A nanobody against a Knr4/Smi1-like protein

The surface covered by the binder runs from a loop near the target's amino terminus, where lysines adjoin hydrophobic side chains, across a pair of short strands to an acidic loop. The target is a Knr4/Smi1-like domain-containing protein from Bacillales, and the sequence shown may be a single domain of it. The binder is a 113-residue nanobody. All structures and outcomes here are computed predictions, not measurements, and real binding may differ.

Target sequence: MKLKQLFQNKKVLFTGGVELSEVEKAEKELSVSFPEDYKELLIEYGAISVGSHEISALGVEGDLNVVELTKEEREFAPNNELQEYIVIQNLGIEGLLIVLDSEGNVYEYVNGKFKKIYKDFYSYLKMEICV

Starting binder sequence: QVQLQESGGGLVQAGGSLRLSCAASGNTSSIDAMGWYRQAPGKEREFVAAIFGSGKTAYADSVKGRFTISRDNAKNTVYLQMNSLKPEDTAVYYCASDDYPYWGQGTQVTVSS

Computed backbone of the complex, before any changes:
Amino acid sequence: MKLKQLFQNKKVLFTGGVELSEVEKAEKELSVSFPEDYKELLIEYGAISVGSHEISALGVEGDLNVVELTKEEREFAPNNELQEYIVIQNLGIEGLLIVLDSEGNVYEYVNGKFKKIYKDFYSYLKMEICV
Amino acid sequence: QVQLQESGGGLVQAGGSLRLSCAASGNTSSIDAMGWYRQAPGKEREFVAAIFGSGKTAYADSVKGRFTISRDNAKNTVYLQMNSLKPEDTAVYYCASDDYPYWGQGTQVTVSS
């Protein structure tokens, strides 16, 4: 599914994409395969801002670097429960995170609890971010 | 309509500092994110730094630790503090917002050795 159509006619700021080799390096560093639709974001767009929503990516340093964010949150999570997830968003509401698994499932994560909210990243963008 | 105006560029020696400003005017209530991009002669425009509605920031790898983006919401103005400047930072710097067709005219930064 092409993300281009979701962003068409939206007020969006992009940081710019990275090469596939940088995505593969991030996958190795986090020991998680990234879903294909999330890789499309990373390669074509980078970190994005749409309205009040911000999605972490690669090719940037700081608050929106997905590797830095995932490693930081893994250090705080109990029982190593985030080791097979990537953290794509910190919503800033008492530790509420949006995380992905390698199969593309999207979860809300807070206080050791996962709630699956979408079957893939594209659906999450379509229904929650690009409204 | 939103208008963006960059300022603060100039000629500086390597190792020096400059502070760029981007003032937004017009219907600015719809702006959540603002950022800086740059374009060197013969190169594509590239991302430099952004500040988002949440206050989160992002930087290109090439400027991390040297550049700092900040925002004054009361003035609808974003600043780029550029320290430890290098000749490769020479470019026209453009401000942008999440309303993307509004590129400013840019401000020239030239870093001499």
């Amino acid at each position: 599914m092409k993300l281009k159509q979701l962003f068409q006619n939206k007020k969006v700021l992009f940081t710019g994409g990275v090469e596939l080799s940088e995505v593969e390096k991030a996958e190795k560093e986090l020991s998680v395969s990234f879903p294909e639709d999330y890789k499309e974001l990373l390669i074509e767009y980078g970190a994005i801002s749409v309205g009040s929503h911000e999605i972490s990516a690669l090719g940037v340093e700081g608050d929106l670097n997905v590797v830095e964010l995932t490693k930081e949150e893994r250090e705080f999570a109990p029982n190593n429960e985030l080791q097979e997830y990537i953290v794509i968003q910190n919503l800033g509401i008492e530790g509420l995170l949006i995380v992905l698994d390698s199969e593309g499932n999207v979860y809300e994560y807070v206080n050791g609890k996962f709630k699956k909210i979408y079957k893939d990243f594209y659906s999450y963008l379509k229904m929650e971010i690009c409204v | 309509q939103v208008q963006l105006q960059e300022s603060g560029g100039g000629l500086v020696q390597a190792g020096g500092s400059l502070r760029l400003s981007c003032a937004a005017s017009g219907n600015t209530s719809s702006i959540d994110a603002m950022g800086w991009y740059r374009q060197a002669p013969g190169k594509e425009r590239e991302f430099v730094a952004a500040i988002f509605g949440s206050g989160k920031t992002a930087y290109a790898d090439s400027v991390k630790g040297r550049f700092t983006i900040s925002r004054d919401n009361a003035k609808n103005t974003v600043y780029l503090q550029m320290n430890s400047l290098k000749p490769e930072d020479t470019a026209v710097y453009y401000c942008a917002s999440d309303d993307y067709p509004y590129w400013g005219q840019g401000t020239q930064v030239t870093v001499s050795s």

Numbering is sequential along each chain, with no antibody scheme applied. Each step alters the working design, the best binder so far, and is judged against it. CDR1, CDR2 and CDR3 are the binder's variable loops.

The first step is p.Asp98Phe in CDR3, where the aspartate lies against target Val12 and shares a backbone hydrogen bond with it. What follows for predicted binding is impairment. The variant has no reliable placement on the target, so its contacts cannot be read. A bulky ring may fit poorly here, and the aspartate stays.

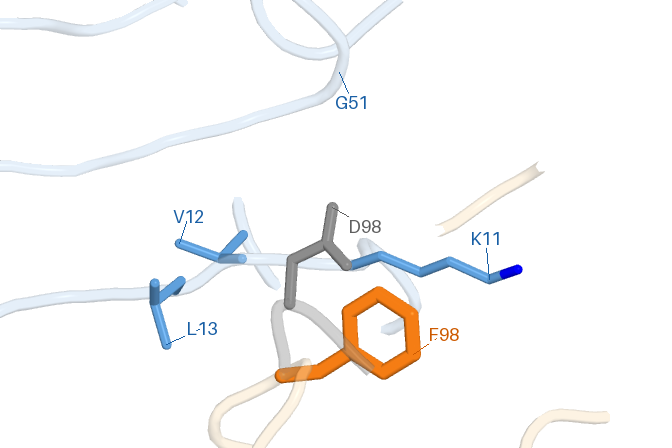
Binder p.Asp98Phe near target Lys11, Val12, Leu13 and Gly51, with the old side chain gray, the new one orange and target residues blue. The close-ups each come from a single predicted structure, whose polar contacts are dashed; a bond that most other predictions lack is treated as absent in the text.

The next step combines p.Ser54Tyr and p.Thr57His in CDR2 with p.Asp99Trp in CDR3. Ser54 hydrogen-bonds to target Glu54, the backbone of Thr57 to target Asp63, and Asp99 rests on target Lys11. The modelled hold on the target is looser. His57 and Trp99 preserve their predecessors' contacts, but Tyr54 finds no lasting partner. Losing the bonds to the glutamate is a plausible cause, though it is not tested alone, and the set is dropped.

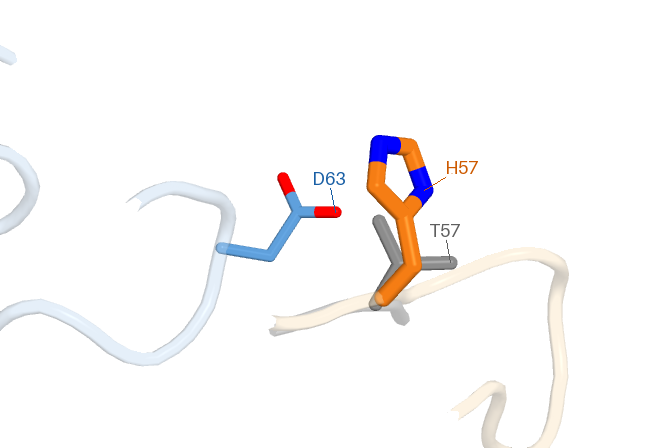
Binder p.Thr57His beside target Asp63.

With p.Tyr59Gly, CDR2 loses a ring at a position bonded backbone to backbone with target Glu61. The prediction registers no appreciable change from the working design. Glycine makes the same bond, which needs no side chain, so the tyrosine ring seems to contribute little. The working design retains tyrosine.

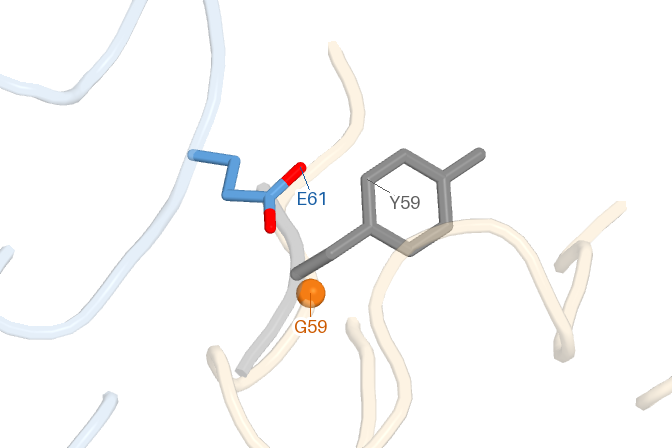
Binder p.Tyr59Gly beside target Glu61.

In CDR3, p.Ser97Asp replaces a serine that only grazes target Leu13. Set against the working design, the variant is predicted to bind less well. Aspartate is just as marginal a contact, while binder Thr57, over in CDR2, loses its bonds to target Asp63. A charge near the leucine may unsettle the fit, although the local contacts do not explain that distant loss. Serine remains.

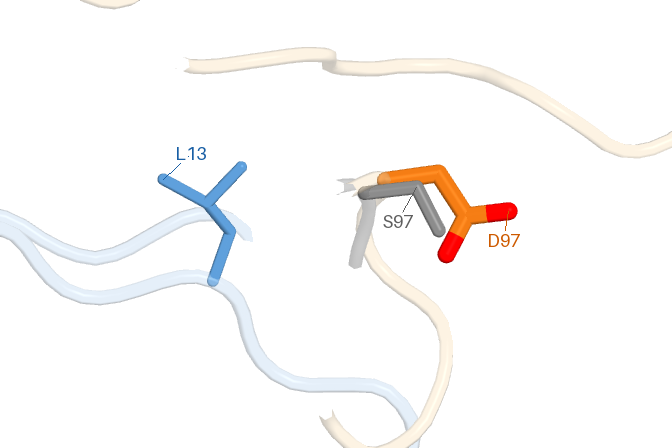
Binder p.Ser97Asp beside target Leu13.

Next come p.Asp32Asn, p.Ser54Gly and p.Asp98Ile together. Asp32 of CDR1 brushes target Gly51 and Ser52, Ser54 bonds to target Glu54, and Asp98 pairs with the backbone of target Val12. The combination seems to diminish predicted affinity greatly. No dependable binding geometry emerges, and blame cannot be apportioned, although positions 54 and 98 both figure in earlier setbacks. None of these substitutions is kept.

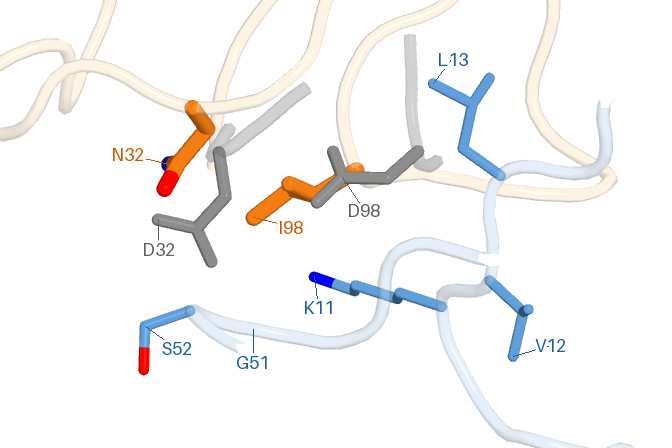
Binder p.Asp98Ile and p.Asp32Asn with target Lys11, Val12, Leu13, Gly51 and Ser52.

The binder is then changed by p.Ser30Lys, at a CDR1 position in faint contact with target Lys11. Binding is expected to be impaired. The new lysine makes no consistent contact, and the interface shifts: binder Asp32 and Asp98 gain contacts, but Ala33, Phe47 and Lys56 lose theirs with target Leu13, Val60 and Asn90, respectively. Repulsion between the lysines is possible, as is a simple preference for a small residue. Serine stays.

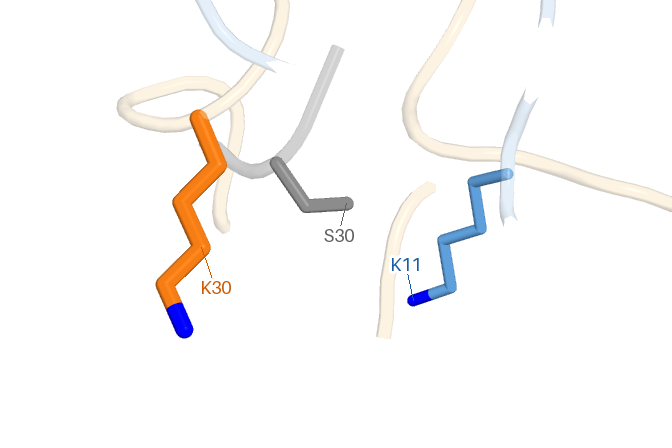
Binder p.Ser30Lys near target Lys11.

The substitution p.Tyr59Trp returns to the CDR2 residue whose link to target Glu61 is a backbone bond. The computed hold on the target is tighter. Tryptophan keeps the bond and also lies against target Glu61 and Gly62. Its broader ring probably reaches loop surface that tyrosine leaves uncovered, which would explain why removing the tyrosine ring costs so little. Trp59 enters the working design.

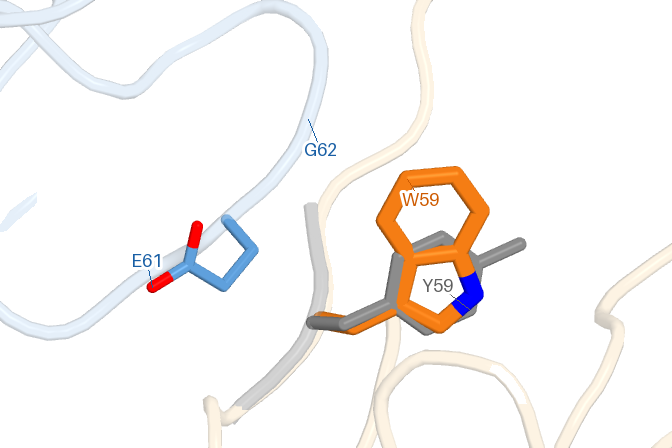
Binder p.Tyr59Trp beside target Glu61 and Gly62.

The following step joins p.Ser30Trp, p.Ser54Tyr and p.Thr57Val. In the current model Ser30 touches and hydrogen-bonds to target Lys11, while Ser54 and Thr57 bond to target Glu54 and Asp63. The predicted result is a regression from the working design. Val57 maintains the backbone bonds, but Trp30 has no stable contact and Tyr54 merely skims target Leu91. Binder Asp98 also loses its backbone pairing with target Val12. Trading small hydrogen-bonding residues for poorly engaged rings may be the cost, and the set is discarded.

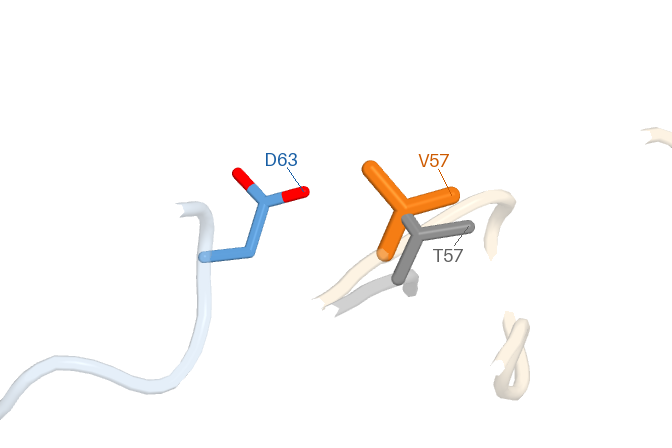
Binder p.Thr57Val beside target Asp63.

Another step brings p.Asp32Glu, p.Gly35Asn and p.Ser97Gly. Asp32 rests on target Gly51, and Gly35 and Ser97 lie at the fringe of target Leu13. In the model, this variant's binding is far inferior. Glu32 and Gly97 behave much like the residues they replace, and Asn35 gains contact with the leucine and a bond to the backbone of target Phe14. However, binder Lys64 loses its salt bridge to target Glu61, and Asp98 its pairing with target Val12. A side chain at position 35 may wedge the partners out of alignment, but this is not isolated. The working design stands.

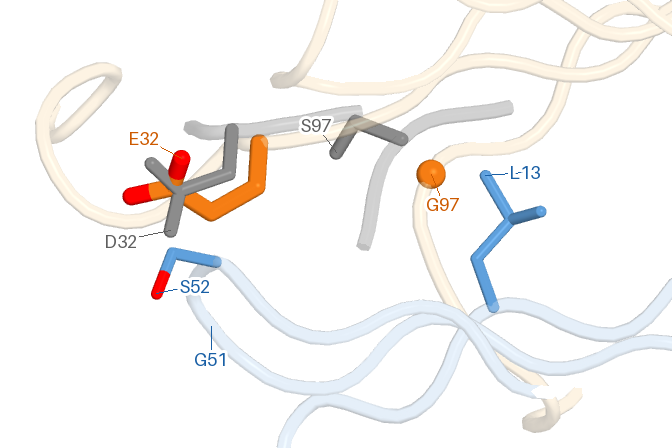
Binder p.Asp32Glu and p.Ser97Gly with target Leu13, Gly51 and Ser52.

On its own, p.Asp32Gly removes the side chain that meets target Gly51. It seems to diminish predicted affinity. Glycine scarcely reaches target Ser52, and despite some new contacts elsewhere, binder Lys56 and Asp98 lose hydrogen bonds to the backbone of target Asn90 and Val12. A side chain here probably helps seat CDR1, and the substitution is not adopted.

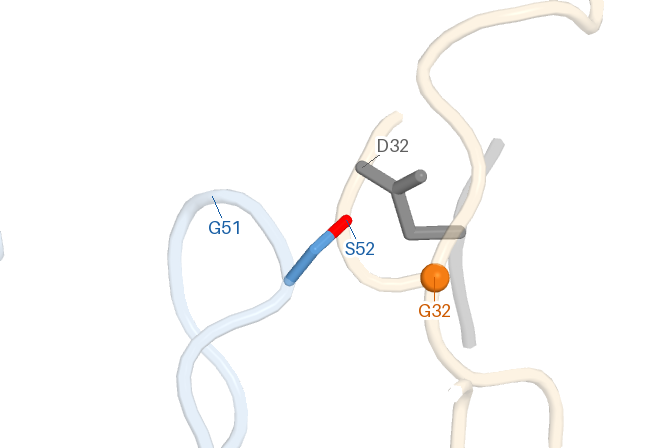
Binder p.Asp32Gly near target Gly51 and Ser52.

The binder is next changed by p.Tyr100Arg, at a CDR3 residue with no persistent target contact. What follows for computed binding is enhancement. The contacts offer no explanation: arginine has no persistent partner either, and binder Asp99 slips away from target Lys11. A positive charge might suit this acidic target overall, but that is conjecture. Arg100 is carried forward.

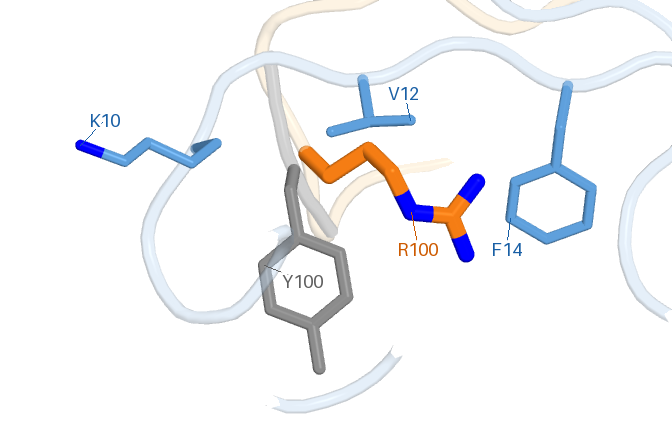
Binder p.Tyr100Arg near target Lys10, Val12 and Phe14.

Next door, p.Asp99Pro replaces an aspartate now only glancing off target Lys11. The modelled hold on the target is much looser. Proline does lie against the lysine, but binder Asp98 loses both its bond and its packing with target Val12, and Ala33 leaves target Leu13. Proline restricts backbone geometry and, with the loop's present sequence, may force CDR3 out of position. Asp99 is retained.

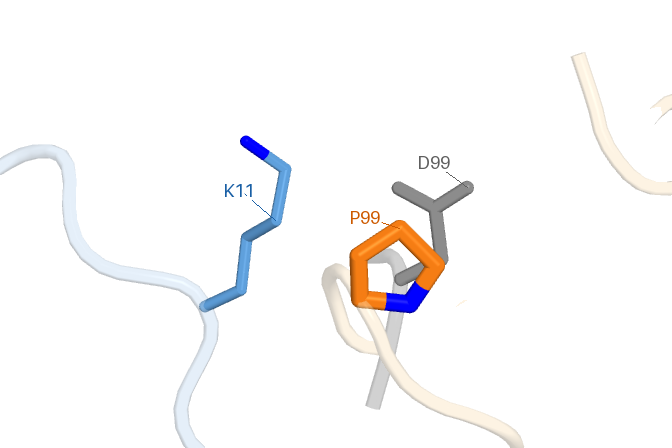
Binder p.Asp99Pro beside target Lys11.

In CDR2, p.Ala58Leu enlarges a residue that sits against target Val60. The prediction shows a large regression from the working design. Leucine touches both Val60 and Leu64 of the target, so the contacts alone do not account for this. The space may be too tight for more than a methyl group, even when the added bulk is hydrophobic. Alanine stays.

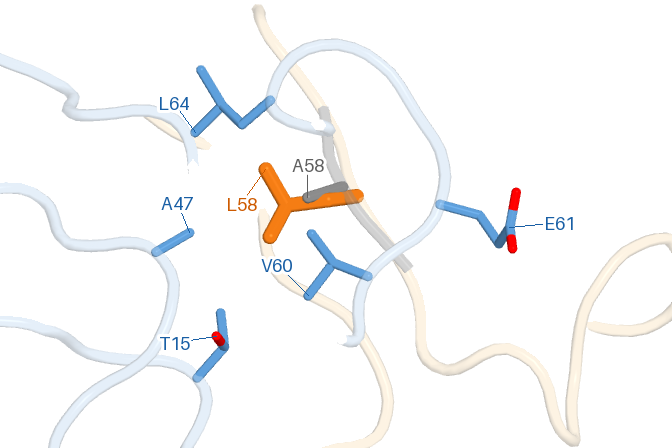
Binder p.Ala58Leu among target Thr15, Ala47, Val60, Glu61 and Leu64.

The substitution p.Asp98Glu lengthens the acidic residue that now lies on target Lys11 and Val12 and pairs with the latter's backbone. Its predicted binding is essentially indistinguishable from that of the working design. Glutamate gives up the pairing but reaches target Leu13 and hydrogen-bonds to target Ser49. Binder Asp99 gains a salt bridge to target Lys11, while Ala33 loses the leucine. The exchanges apparently balance, suggesting that this site accepts an acid more readily than a hydrophobic group. Asp98 remains.

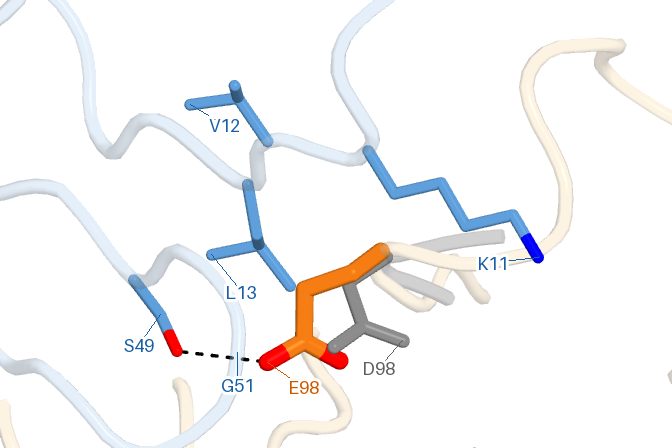
Binder p.Asp98Glu with target Lys11, Val12, Leu13, Ser49 and Gly51.

A further step unites p.Ser30Trp, p.Gly35Tyr and p.Phe52Lys. Ser30 and Gly35 lightly touch target Lys11 and Leu13, while Phe52 of CDR2 nestles against target Ser49, Glu54 and Leu64. Together they seem to diminish predicted affinity severely. The model cannot settle on a bound arrangement. Crowding at position 35 and replacement of a well-packed ring by a charge are both plausible causes, but cannot be separated from each other or from Trp30. The set is dropped.

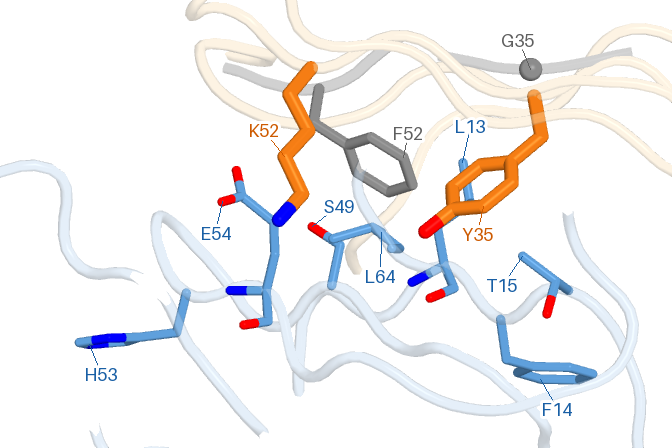
Binder p.Phe52Lys and p.Gly35Tyr, laid onto the earlier design's pose, with target Leu13, Phe14, Thr15, Ser49, His53, Glu54 and Leu64.

The binder is changed by p.Lys56Leu at a CDR2 lysine that forms a salt bridge with target Glu54, lies on target Asp63 and bonds to the backbone of target Asn90. The expected consequence is impaired binding. Leucine preserves only the packing on the aspartate. The lysine's charged tip, which a hydrocarbon cannot mimic, probably supplies the difference, and Lys56 stays.

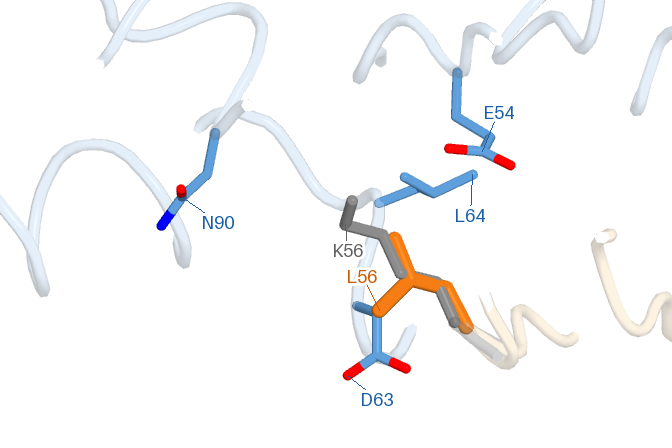
Binder p.Lys56Leu among target Glu54, Asp63, Leu64 and Asn90.

The next step combines p.Asp32Tyr, p.Asp99Pro and p.Pro101Gly. Asp32 rests on target Gly51, Asp99 hardly meets target Lys11, and Pro101 has no regular partner. The computed hold on the target is much tighter. Tyr32 covers target Gly51 and Ser52, and Pro99 now lies on target Leu13 and Phe14, though Gly101 remains unengaged. Binder Asp98 loses its backbone pairing with target Val12, but Ser97 forms one with target Leu13, and binder Phe52 reaches that leucine too. Since Pro99 alone fares so poorly, its effect depends on its companions. Perhaps glycine frees CDR3 to adopt a shape that accommodates the new proline, but no single substitution can be credited. All are kept.

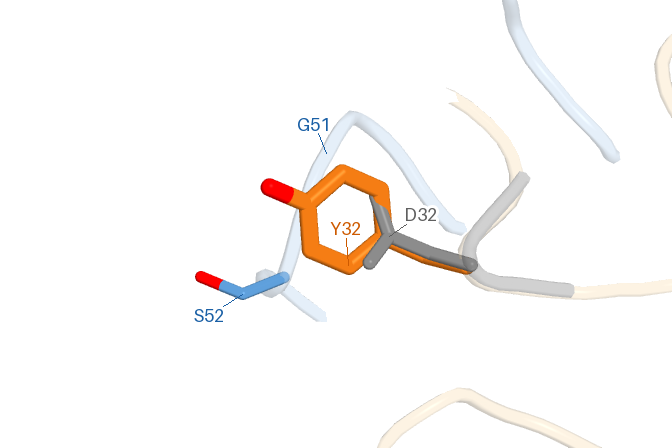
Binder p.Asp32Tyr beside target Gly51 and Ser52.

The best design overall carries p.Asp32Tyr, p.Tyr59Trp, p.Asp99Pro, p.Tyr100Arg and p.Pro101Gly, and is predicted to bind far better than the starting nanobody. In its confidently modelled interface, Arg100 now lies on target Phe7, Val12 and Phe14 and hydrogen-bonds to the backbone of target Phe7 and Lys10.

Final binder sequence: QVQLQESGGGLVQAGGSLRLSCAASGNTSSIYAMGWYRQAPGKEREFVAAIFGSGKTAWADSVKGRFTISRDNAKNTVYLQMNSLKPEDTAVYYCASDPRGYWGQGTQVTVSS

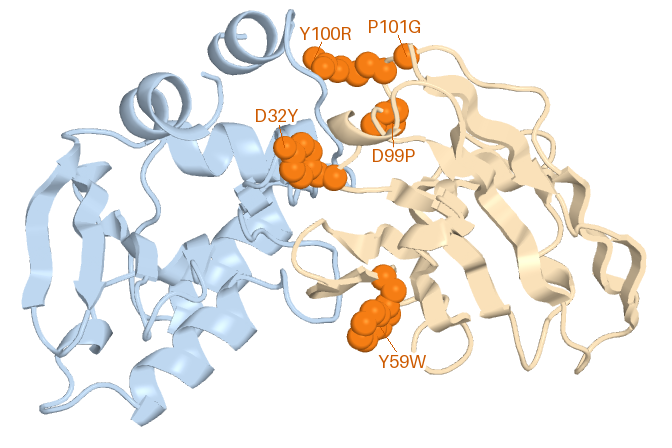
The whole final complex, with the target pale blue, the binder pale orange and side chains that differ from the start as orange spheres.

On the acidic side of this target, the predictions favor a binder with lysine at 56 and serine at 54 facing target Glu54, a small alanine at 58, and a broad tryptophan at 59. The backbone of binder residues 57 and 59 pairs with the target's loop, while framework Phe47 and Lys64 add packing and a salt bridge.

Around target Val12, Leu13 and Phe14, they favor nonpolar packing together with hydrogen bonds to the target's backbone. Binder Ala33, Tyr37, Phe52, Ser97 and Arg100 supply these, alongside an acid at 98 and the combination of Tyr32, Pro99 and Gly101. They disfavor lysine at 30, glycine at 32, leucine at 56 or 58, aspartate at 97, phenylalanine at 98, and proline at 99 without its companions. Enlarging binder residues 35 or 54 also looks unpromising, though that evidence comes only from combined substitutions.